The target is Antitoxin: MTKQRYGRPSTGQKGNNRPTVVISRENYDEVDNLSLGTGMSRSAIIDYFISEGLKRARIEEVVIKTKRLVLED

The starting antibody Fv has heavy (HC) and light (LC) chains, each numbered sequentially: VH: EVKLLESGPGLVAPSESLSITCTISGFSITSNNISWIRQPPGKGLEWLGVIRSNGNLYFNSLFKSRLSITRDNSKSQVFLEMDSLQTDDTAMYYCAKMPSNDPDDYWGQGTSVTVSS VL: EIVMTQSPKFMSTSIGDRVNITCKATQNILGFVTWYQQKPGQSPQALIFLASRRFTGVPARFTGSGSGTDFTLTINNVKSEDLADYFCLQIYSAEKTFGSGTKLEIK

Predicted structure:
């Protein structure tokens, strides 16, 4: 088990705008409720769900055949 | 070097109160949750309650009416109080930093409390 | 209160065997389970966090699986040092609940 640093809050200080991510209010509220129950930070909860989702994700190759007009000469 | 060390009375008469001190070094008790767990002899673990980093308290509902958890931030100590002890409260009592924001897990060695007349 | 029903209560096994210990929750708790090992005379220590994440130093032969209500701790290639009691803990709700425990004996 590795020690994890869960995400850090974004701060807007003198000339330093840090990018943040935006999630839906619905997802934020669910994360916040789980954070309250579990005692884990919201960042830890989000990381848990991202990790679980990535375990289920798979990448498929898709071959798409297309046609184009060719003018001779 | 993270350490948690429980200090309690050892022997308590029935109907009296229990007071146990958890002395902590190596991390901040205002940045971490501290839990109390007990284990009766030969039996399983019973979660008793927690003081969270922000001071919020949560208790096992079976013991809530008899439990109090407080802390002294300047001494890095957390206190468990339990009222109206009976013989079935005889157990090893532990304080622990259980996984939450940081997935670290640290337990004290425990302090034995015997409730006997 | 979320009750964690742990089985078996006792298990006797041989070195090299594979052991499964299960916990069933009375409601969906997603993956919010921690597994603990308690060797004789010692404090408990965590093996698995969030159902499947091993703590640093825990041998790879310990694996955790499951989500929702059914969770399993698997010990592959059991060794003599695995003689211990094992507990699950639900961490989903503010009031945490241990399973009743499994005593693992080595023949």
């Amino acid at each position: 088990m590795t020690k994890q640093r869960y995400g850090r809050p974004s701060t807007g200080q003198k000339g330093n705008n840090r990018p943040t991510v935006v999630i839906s209010r619905e997802n934020y509220d669910e994360v916040d409720n789980l954070s309250l129950g579990t005692g884990m930070s919201r960042s830890a909860i989000i990381d848990y769900f991202i990790s679980e989702g990535l375990k289920r994700a798979r990448i498929e190759e898709v071959v798409i055949k297309t046609k184009r007009l060719v003018l001779e000469d | 070097e993270v350490k948690l060390l429980e200090s309690g009375p050892g022997l308590v008469a029935p109907s009296e109160s229990l007071s146990i001190t958890c002395t902590i070094s190596g991390f901040s008790i205002t940045s971490n949750n501290i839990s109390w767990i007990r284990q009766p002899p030969g039996k399983g673990l019973e979660w008793l309650g927690v003081i969270r980093s922000n001071g919020n308290l949560y208790f096992n509902s079976l013991f809530k009416s008899r439990l109090s958890i407080t802390r002294d931030n300047s001494k890095s100590q957390v206190f468990l109080e339990m009222d109206s002890l009976q013989t079935d409260d005889t157990a090893m009592y532990y304080c622990a930093k259980m996984p939450s924001n940081d997935p670290d897990d640290y337990w004290g060695q425990g302090t034995s409390v015997t409730v006997s007349s | 209160e979320i009750v964690m029903t742990q089985s078996p209560k006792f298990m006797s096994t041989s070195i090299g065997d594979r052991v499964n210990i299960t916990c069933k929750a009375t409601q969906n708790i997603l993956g919010f389970v921690t597994w603990y090992q308690q060797k004789p005379g010692q404090s408990p220590q965590a093996l698995i966090f969030l159902a499947s994440r091993r703590f640093t130093g825990v041998p790879a032969r310990f694996t955790g699986s499951g989500s929702g209500t059914d969770f399993t701790l698997t010990i592959n290639n059991v060794k003599s040092e695995d003689l211990a009691d094992y507990f699950c803990l639900q961490i989903y709700s503010a009031e945490k609940t241990f399973g009743s425990g499994t005593k693992l004996e080595i023949k």

All structures and binding outcomes here come from computed predictions, not measurements.

## Mutant 1

With HC Pro103Trp and LC Leu50Ile, the binder likely ranked alongside the running best, the starting design. In CDR-H3, Trp103 reached target Arg8, where proline had no steady contact. In CDR-L2, Ile50 kept leucine's contact with target Tyr48 but lost Met40. The pose shifted and HC Asn101 left target Ser41, so gains and losses may have cancelled.

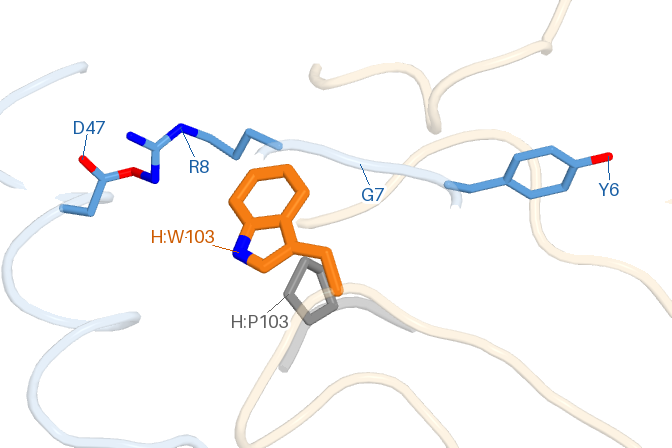
HC Pro103Trp near target Tyr6 and Arg8, with the old side chain gray, the new one orange and target residues blue. The close-ups each come from a single predicted structure, whose polar contacts are dashed; the text counts only contacts that most of the models share.

## Mutant 2

HC Arg52Phe with LC Arg53Met left the predicted hold on the target looser. Arg52, in CDR-H2, had hydrogen-bonded to the backbone of target Leu36 and Gly37, which phenylalanine's ring cannot do. Arg53 had only grazed the target. No reliable pose emerged, and the two effects could not be separated.

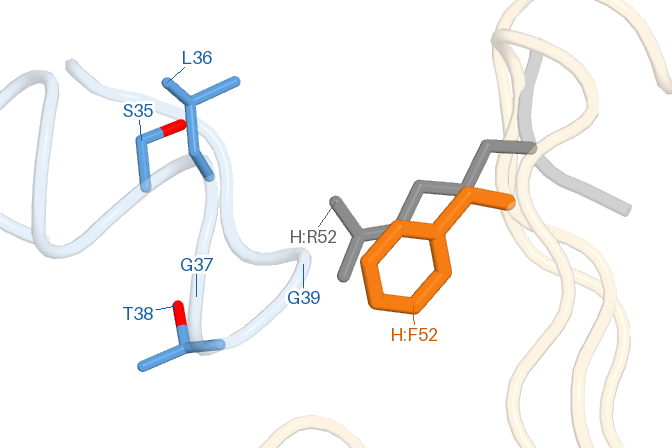
HC Arg52Phe near target Leu36 and Gly37.

## Mutant 3

The expected effect of HC Arg52Leu on affinity was strongly detrimental. The complex could not be modelled with confidence. Target Leu36 and Gly37 lie at the end of a helix, where exposed backbone carbonyls welcome hydrogen-bond donors. Arginine offers several and leucine's side chain none, a likely reason for the drop.

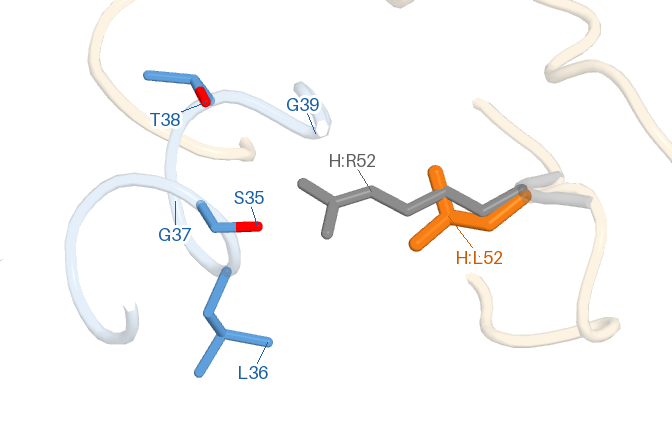
HC Arg52Leu overlaid on the earlier pose, beside target Leu36 and Gly37.

## Mutant 4

HC Tyr106Trp together with LC Leu30Asn favored predicted binding, and both were carried forward. Neither residue at CDR-H3 position 106 touched the target steadily. In CDR-L1, Asn30 kept leucine's contact with target Phe49 but lost Leu34. As the pose shifted, LC Phe32 gained target Phe49, while LC Phe49 drew back from target Met40. This reseating may have helped, but neither edit could be credited alone.

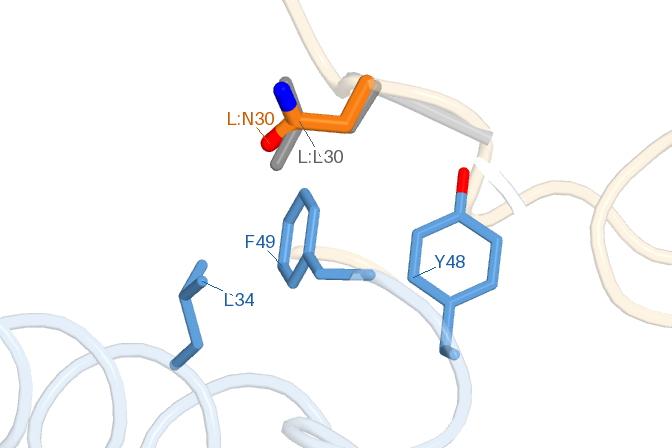
LC Leu30Asn near target Leu34 and Phe49.

## Mutant 5

The HC Asp102Glu mutant's engagement with the target likely remained steady. Aspartate at this CDR-H3 position had no consistent contact, and the longer glutamate only brushed target Arg5, apparently too lightly to matter.

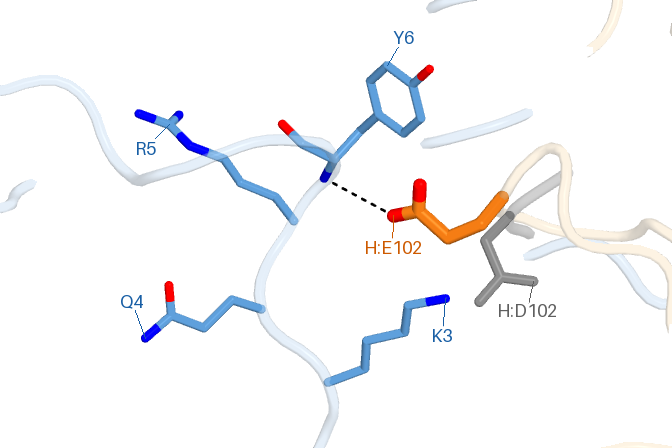
HC Asp102Glu near target Arg5.

## Mutant 6

With LC Phe49Trp and LC Lys96Asp, the binder likely ranked far below the running best. Framework Phe49 had only skimmed target Met40, whereas Lys96, in CDR-L3, had hydrogen-bonded to the backbone of target Gly37 and Thr38. No dependable pose was found. Aspartate would put negative charge near those carbonyls, though the bulkier tryptophan may also have interfered.

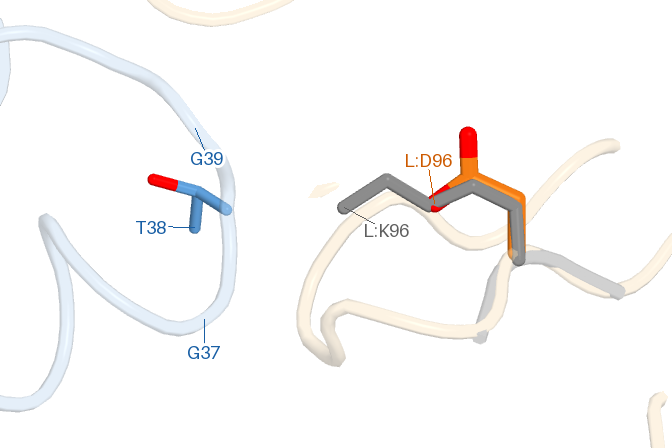
LC Lys96Asp overlaid on the earlier pose, beside target Gly37 and Thr38.

## Mutant 7

LC Phe32His with LC Tyr92Asn left the modelled hold far looser. Phe32, in CDR-L1, had nestled against target Thr38, Met40, Ile45, Tyr48 and Phe49. Tyr92, in CDR-L3, had rested on target Leu34 and shared a backbone hydrogen bond with Thr38. The mutant's placement was uncertain, but smaller, more polar residues probably suited this largely hydrophobic surface poorly.

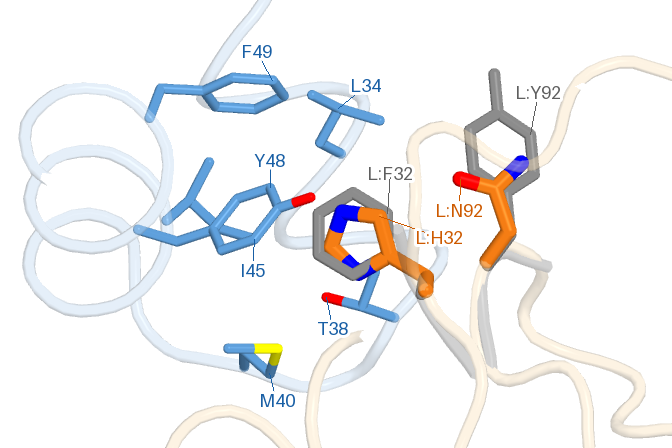
LC Phe32His and Tyr92Asn overlaid on the earlier pose, near target Leu34, Met40 and Tyr48.

## Mutant 8

The predicted effect of HC Asn101Glu plus LC Arg53Ile on affinity was detrimental. In the running best, CDR-H3 Asn101 lay against target Met40 and Ser41, hydrogen-bonding to the serine's backbone and side chain. Glu101 only grazed that loop. Ile53 met target Pro9, whereas arginine had brushed the Tyr48 helix. New contacts with target Arg5, Tyr6 and Arg8 apparently did not compensate.

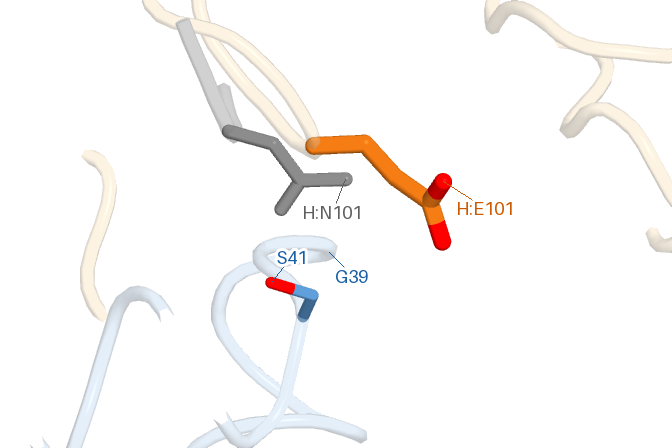
HC Asn101Glu near target Gly39 and Ser41.

## Mutant 9

HC Asn101Tyr strongly disfavored predicted binding. Tyrosine still leaned on target Ser41 but lost both hydrogen bonds and the Met40 contact. Together with the glutamate mutant, this suggested that the loop suits a compact amide able to both donate and accept hydrogen bonds.

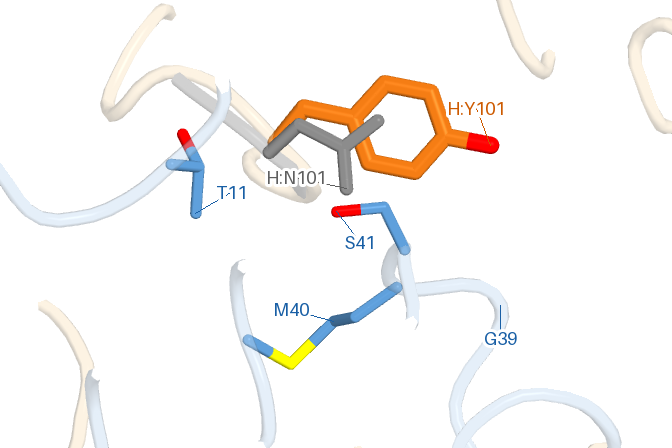
HC Asn101Tyr near target Met40 and Ser41.

## Mutant 10

The LC Asn30Phe mutant's engagement with the target likely intensified, and it became the running best. Asparagine had touched target Phe49, while phenylalanine also reached Leu34. The original leucine had touched both too, so the benefit may have come from how an aromatic ring fitted against target Phe49.

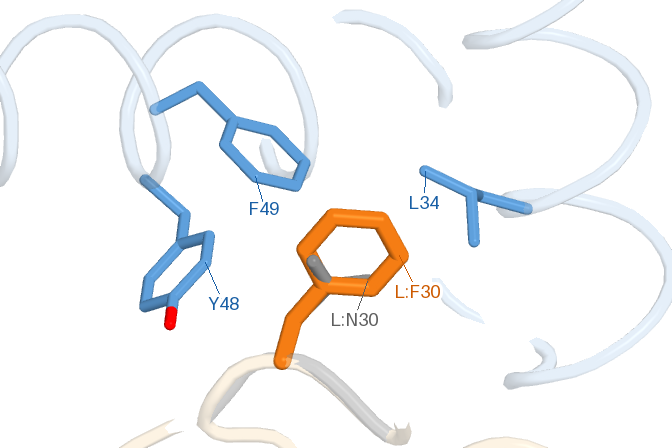
LC Asn30Phe near target Leu34 and Phe49.

## Mutant 11

With HC Pro99Phe, the binder likely ranked above the running best, and the edit was kept. Proline at this CDR-H3 position had no steady contact. Phenylalanine settled against target Met40, whose flexible sulfur-containing side chain pairs well with aromatic rings. HC Asn33 also gained a hydrogen bond to the backbone of target Gly39, so the benefit may have been partly indirect.

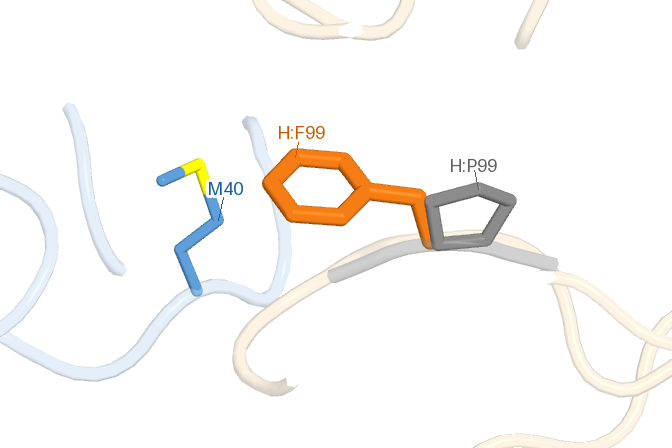
HC Pro99Phe beside target Met40.

## Mutant 12

HC Arg52Leu, tried on this newer background, left the predicted hold looser. Leucine kept arginine's contact with target Gly39 but lost the hydrogen bonds to Leu36 and Gly37. LC Tyr92 also lost its backbone bond to target Thr38. HC Tyr58 picked up the target's Leu36 backbone, perhaps one reason the drop was milder than before.

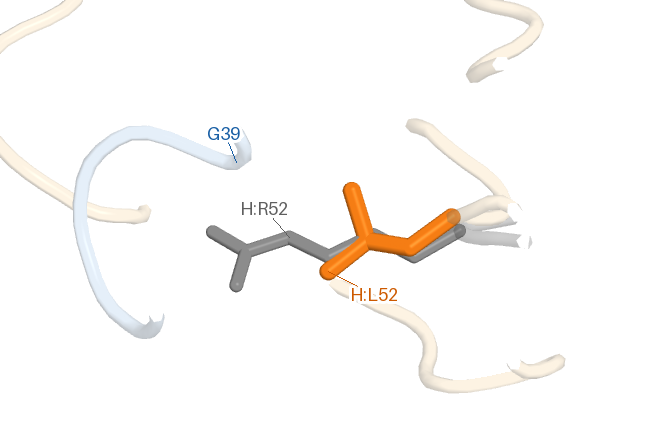
HC Arg52Leu beside target Gly39.

## Mutant 13

The expected effect of LC Phe32Arg with LC Leu50Met on affinity was strongly detrimental. Phe32 and Leu50 had both covered target Met40 and Tyr48, and the mutant gave no trustworthy pose. Burying arginine's charge there would plausibly be costly, though methionine's share remained unknown.

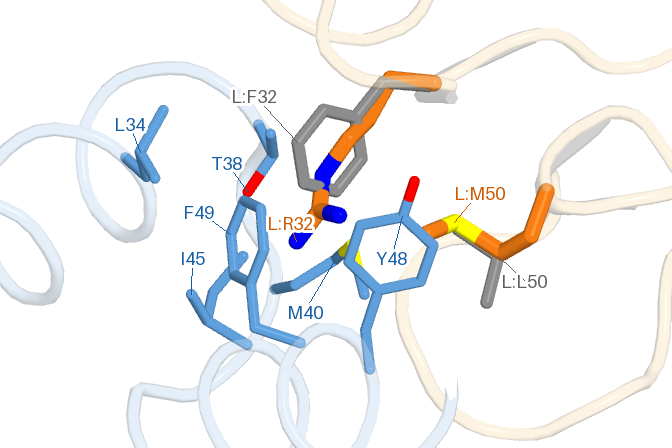
LC Phe32Arg and Leu50Met overlaid on the earlier pose, near target Met40, Ile45 and Tyr48.

## Mutant 14

HC Phe99Tyr had a neutral influence on predicted binding, so phenylalanine stayed. Tyrosine made only glancing contact with target Met40. Close packing on that methionine was therefore probably not the whole reason an aromatic residue had outdone proline.

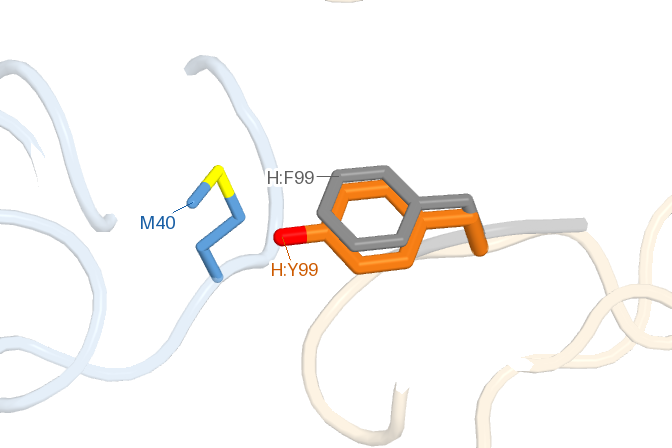
HC Phe99Tyr beside target Met40.

## Mutant 15

With LC Gly31Ile and LC Ile91Asn, engagement with the target likely faded sharply. The backbone of CDR-L1 Gly31 had hydrogen-bonded to target Tyr48, whereas Ile31 pressed on target Phe49 instead. CDR-L3 position 91 touched the target only lightly before and after. The pose shifted, with LC Phe32 losing target Ile45 and Tyr48, and LC Phe30 losing target Phe49. A branched side chain may have crowded the close approach that glycine allowed.

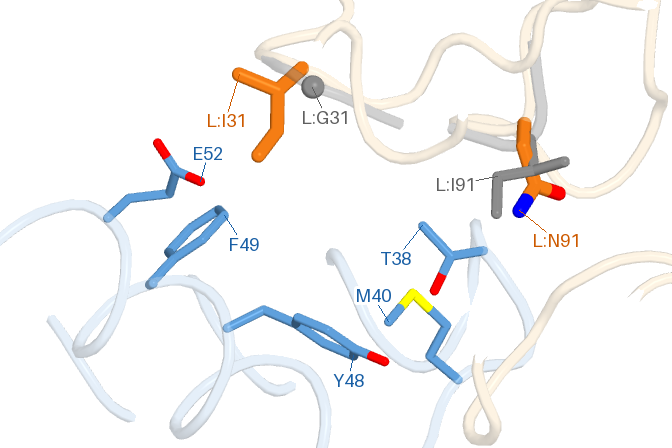
LC Gly31Ile and Ile91Asn near target Thr38, Tyr48 and Phe49.

## Mutant 16

With HC Arg52Tyr and LC Phe30Leu, the binder likely ranked below the running best. Tyr52 kept the hydrogen bond to target Gly37 and the Gly39 contact, but lost the bond to Leu36. Leu30 touched target Leu34 and Phe49, whereas Phe30 by then rested only on Phe49. LC Phe32 lost target Phe49, and LC Tyr92 lost its bond to target Thr38. Either edit could have contributed.

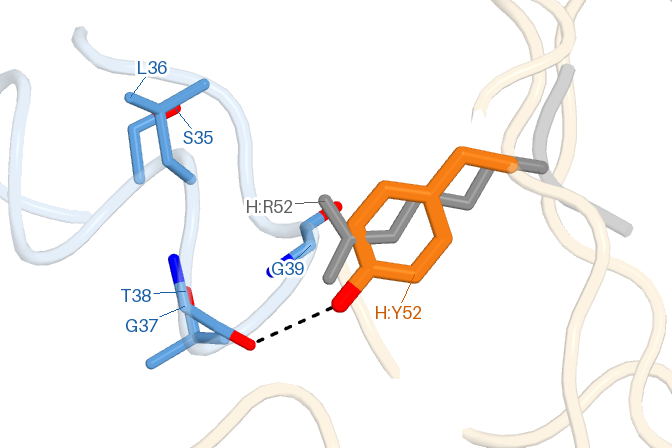
HC Arg52Tyr near target Leu36, Gly37 and Gly39.

## What the predictions favor

The best design overall was mutant 11, carrying HC Pro99Phe, HC Tyr106Trp and LC Leu30Phe. Its predicted binding far exceeded that of the start, with moderate confidence in the modelled interface.

Its sequence was: VH: EVKLLESGPGLVAPSESLSITCTISGFSITSNNISWIRQPPGKGLEWLGVIRSNGNLYFNSLFKSRLSITRDNSKSQVFLEMDSLQTDDTAMYYCAKMFSNDPDDWWGQGTSVTVSS VL: EIVMTQSPKFMSTSIGDRVNITCKATQNIFGFVTWYQQKPGQSPQALIFLASRRFTGVPARFTGSGSGTDFTLTINNVKSEDLADYFCLQIYSAEKTFGSGTKLEIK

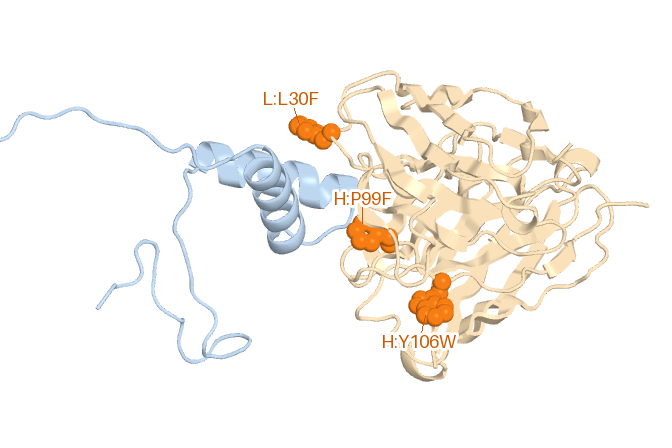
The final complex, with the target pale blue, the binder pale orange and the side chains that differ from the start as orange spheres.

Along the target's backbone from Leu36 to Thr38, the predictions favor long, positively charged donors, namely HC Arg52 and LC Lys96, supported by backbone bonds from LC Tyr92 and Ala94. On the adjoining target loop, they favor small amides: HC Asn101 at Ser41, with HC Asn33 reaching Gly39.

Over the target's hydrophobic patch of Leu34, Met40, Ile45, Tyr48 and Phe49, they favor rings at LC 30, 32 and 92, with LC Leu50 alongside and glycine at LC 31. HC 99 suits phenylalanine or tyrosine.

The changes to avoid are removing donors from HC 52 or LC 96, placing a bulky or acidic residue at HC 101, adding polarity at LC 32 and adding bulk at LC 31. The LC cautions are less certain because they rest on paired edits. New contacts with the target's N-terminal stretch brought no predicted gain in the mutants that made them.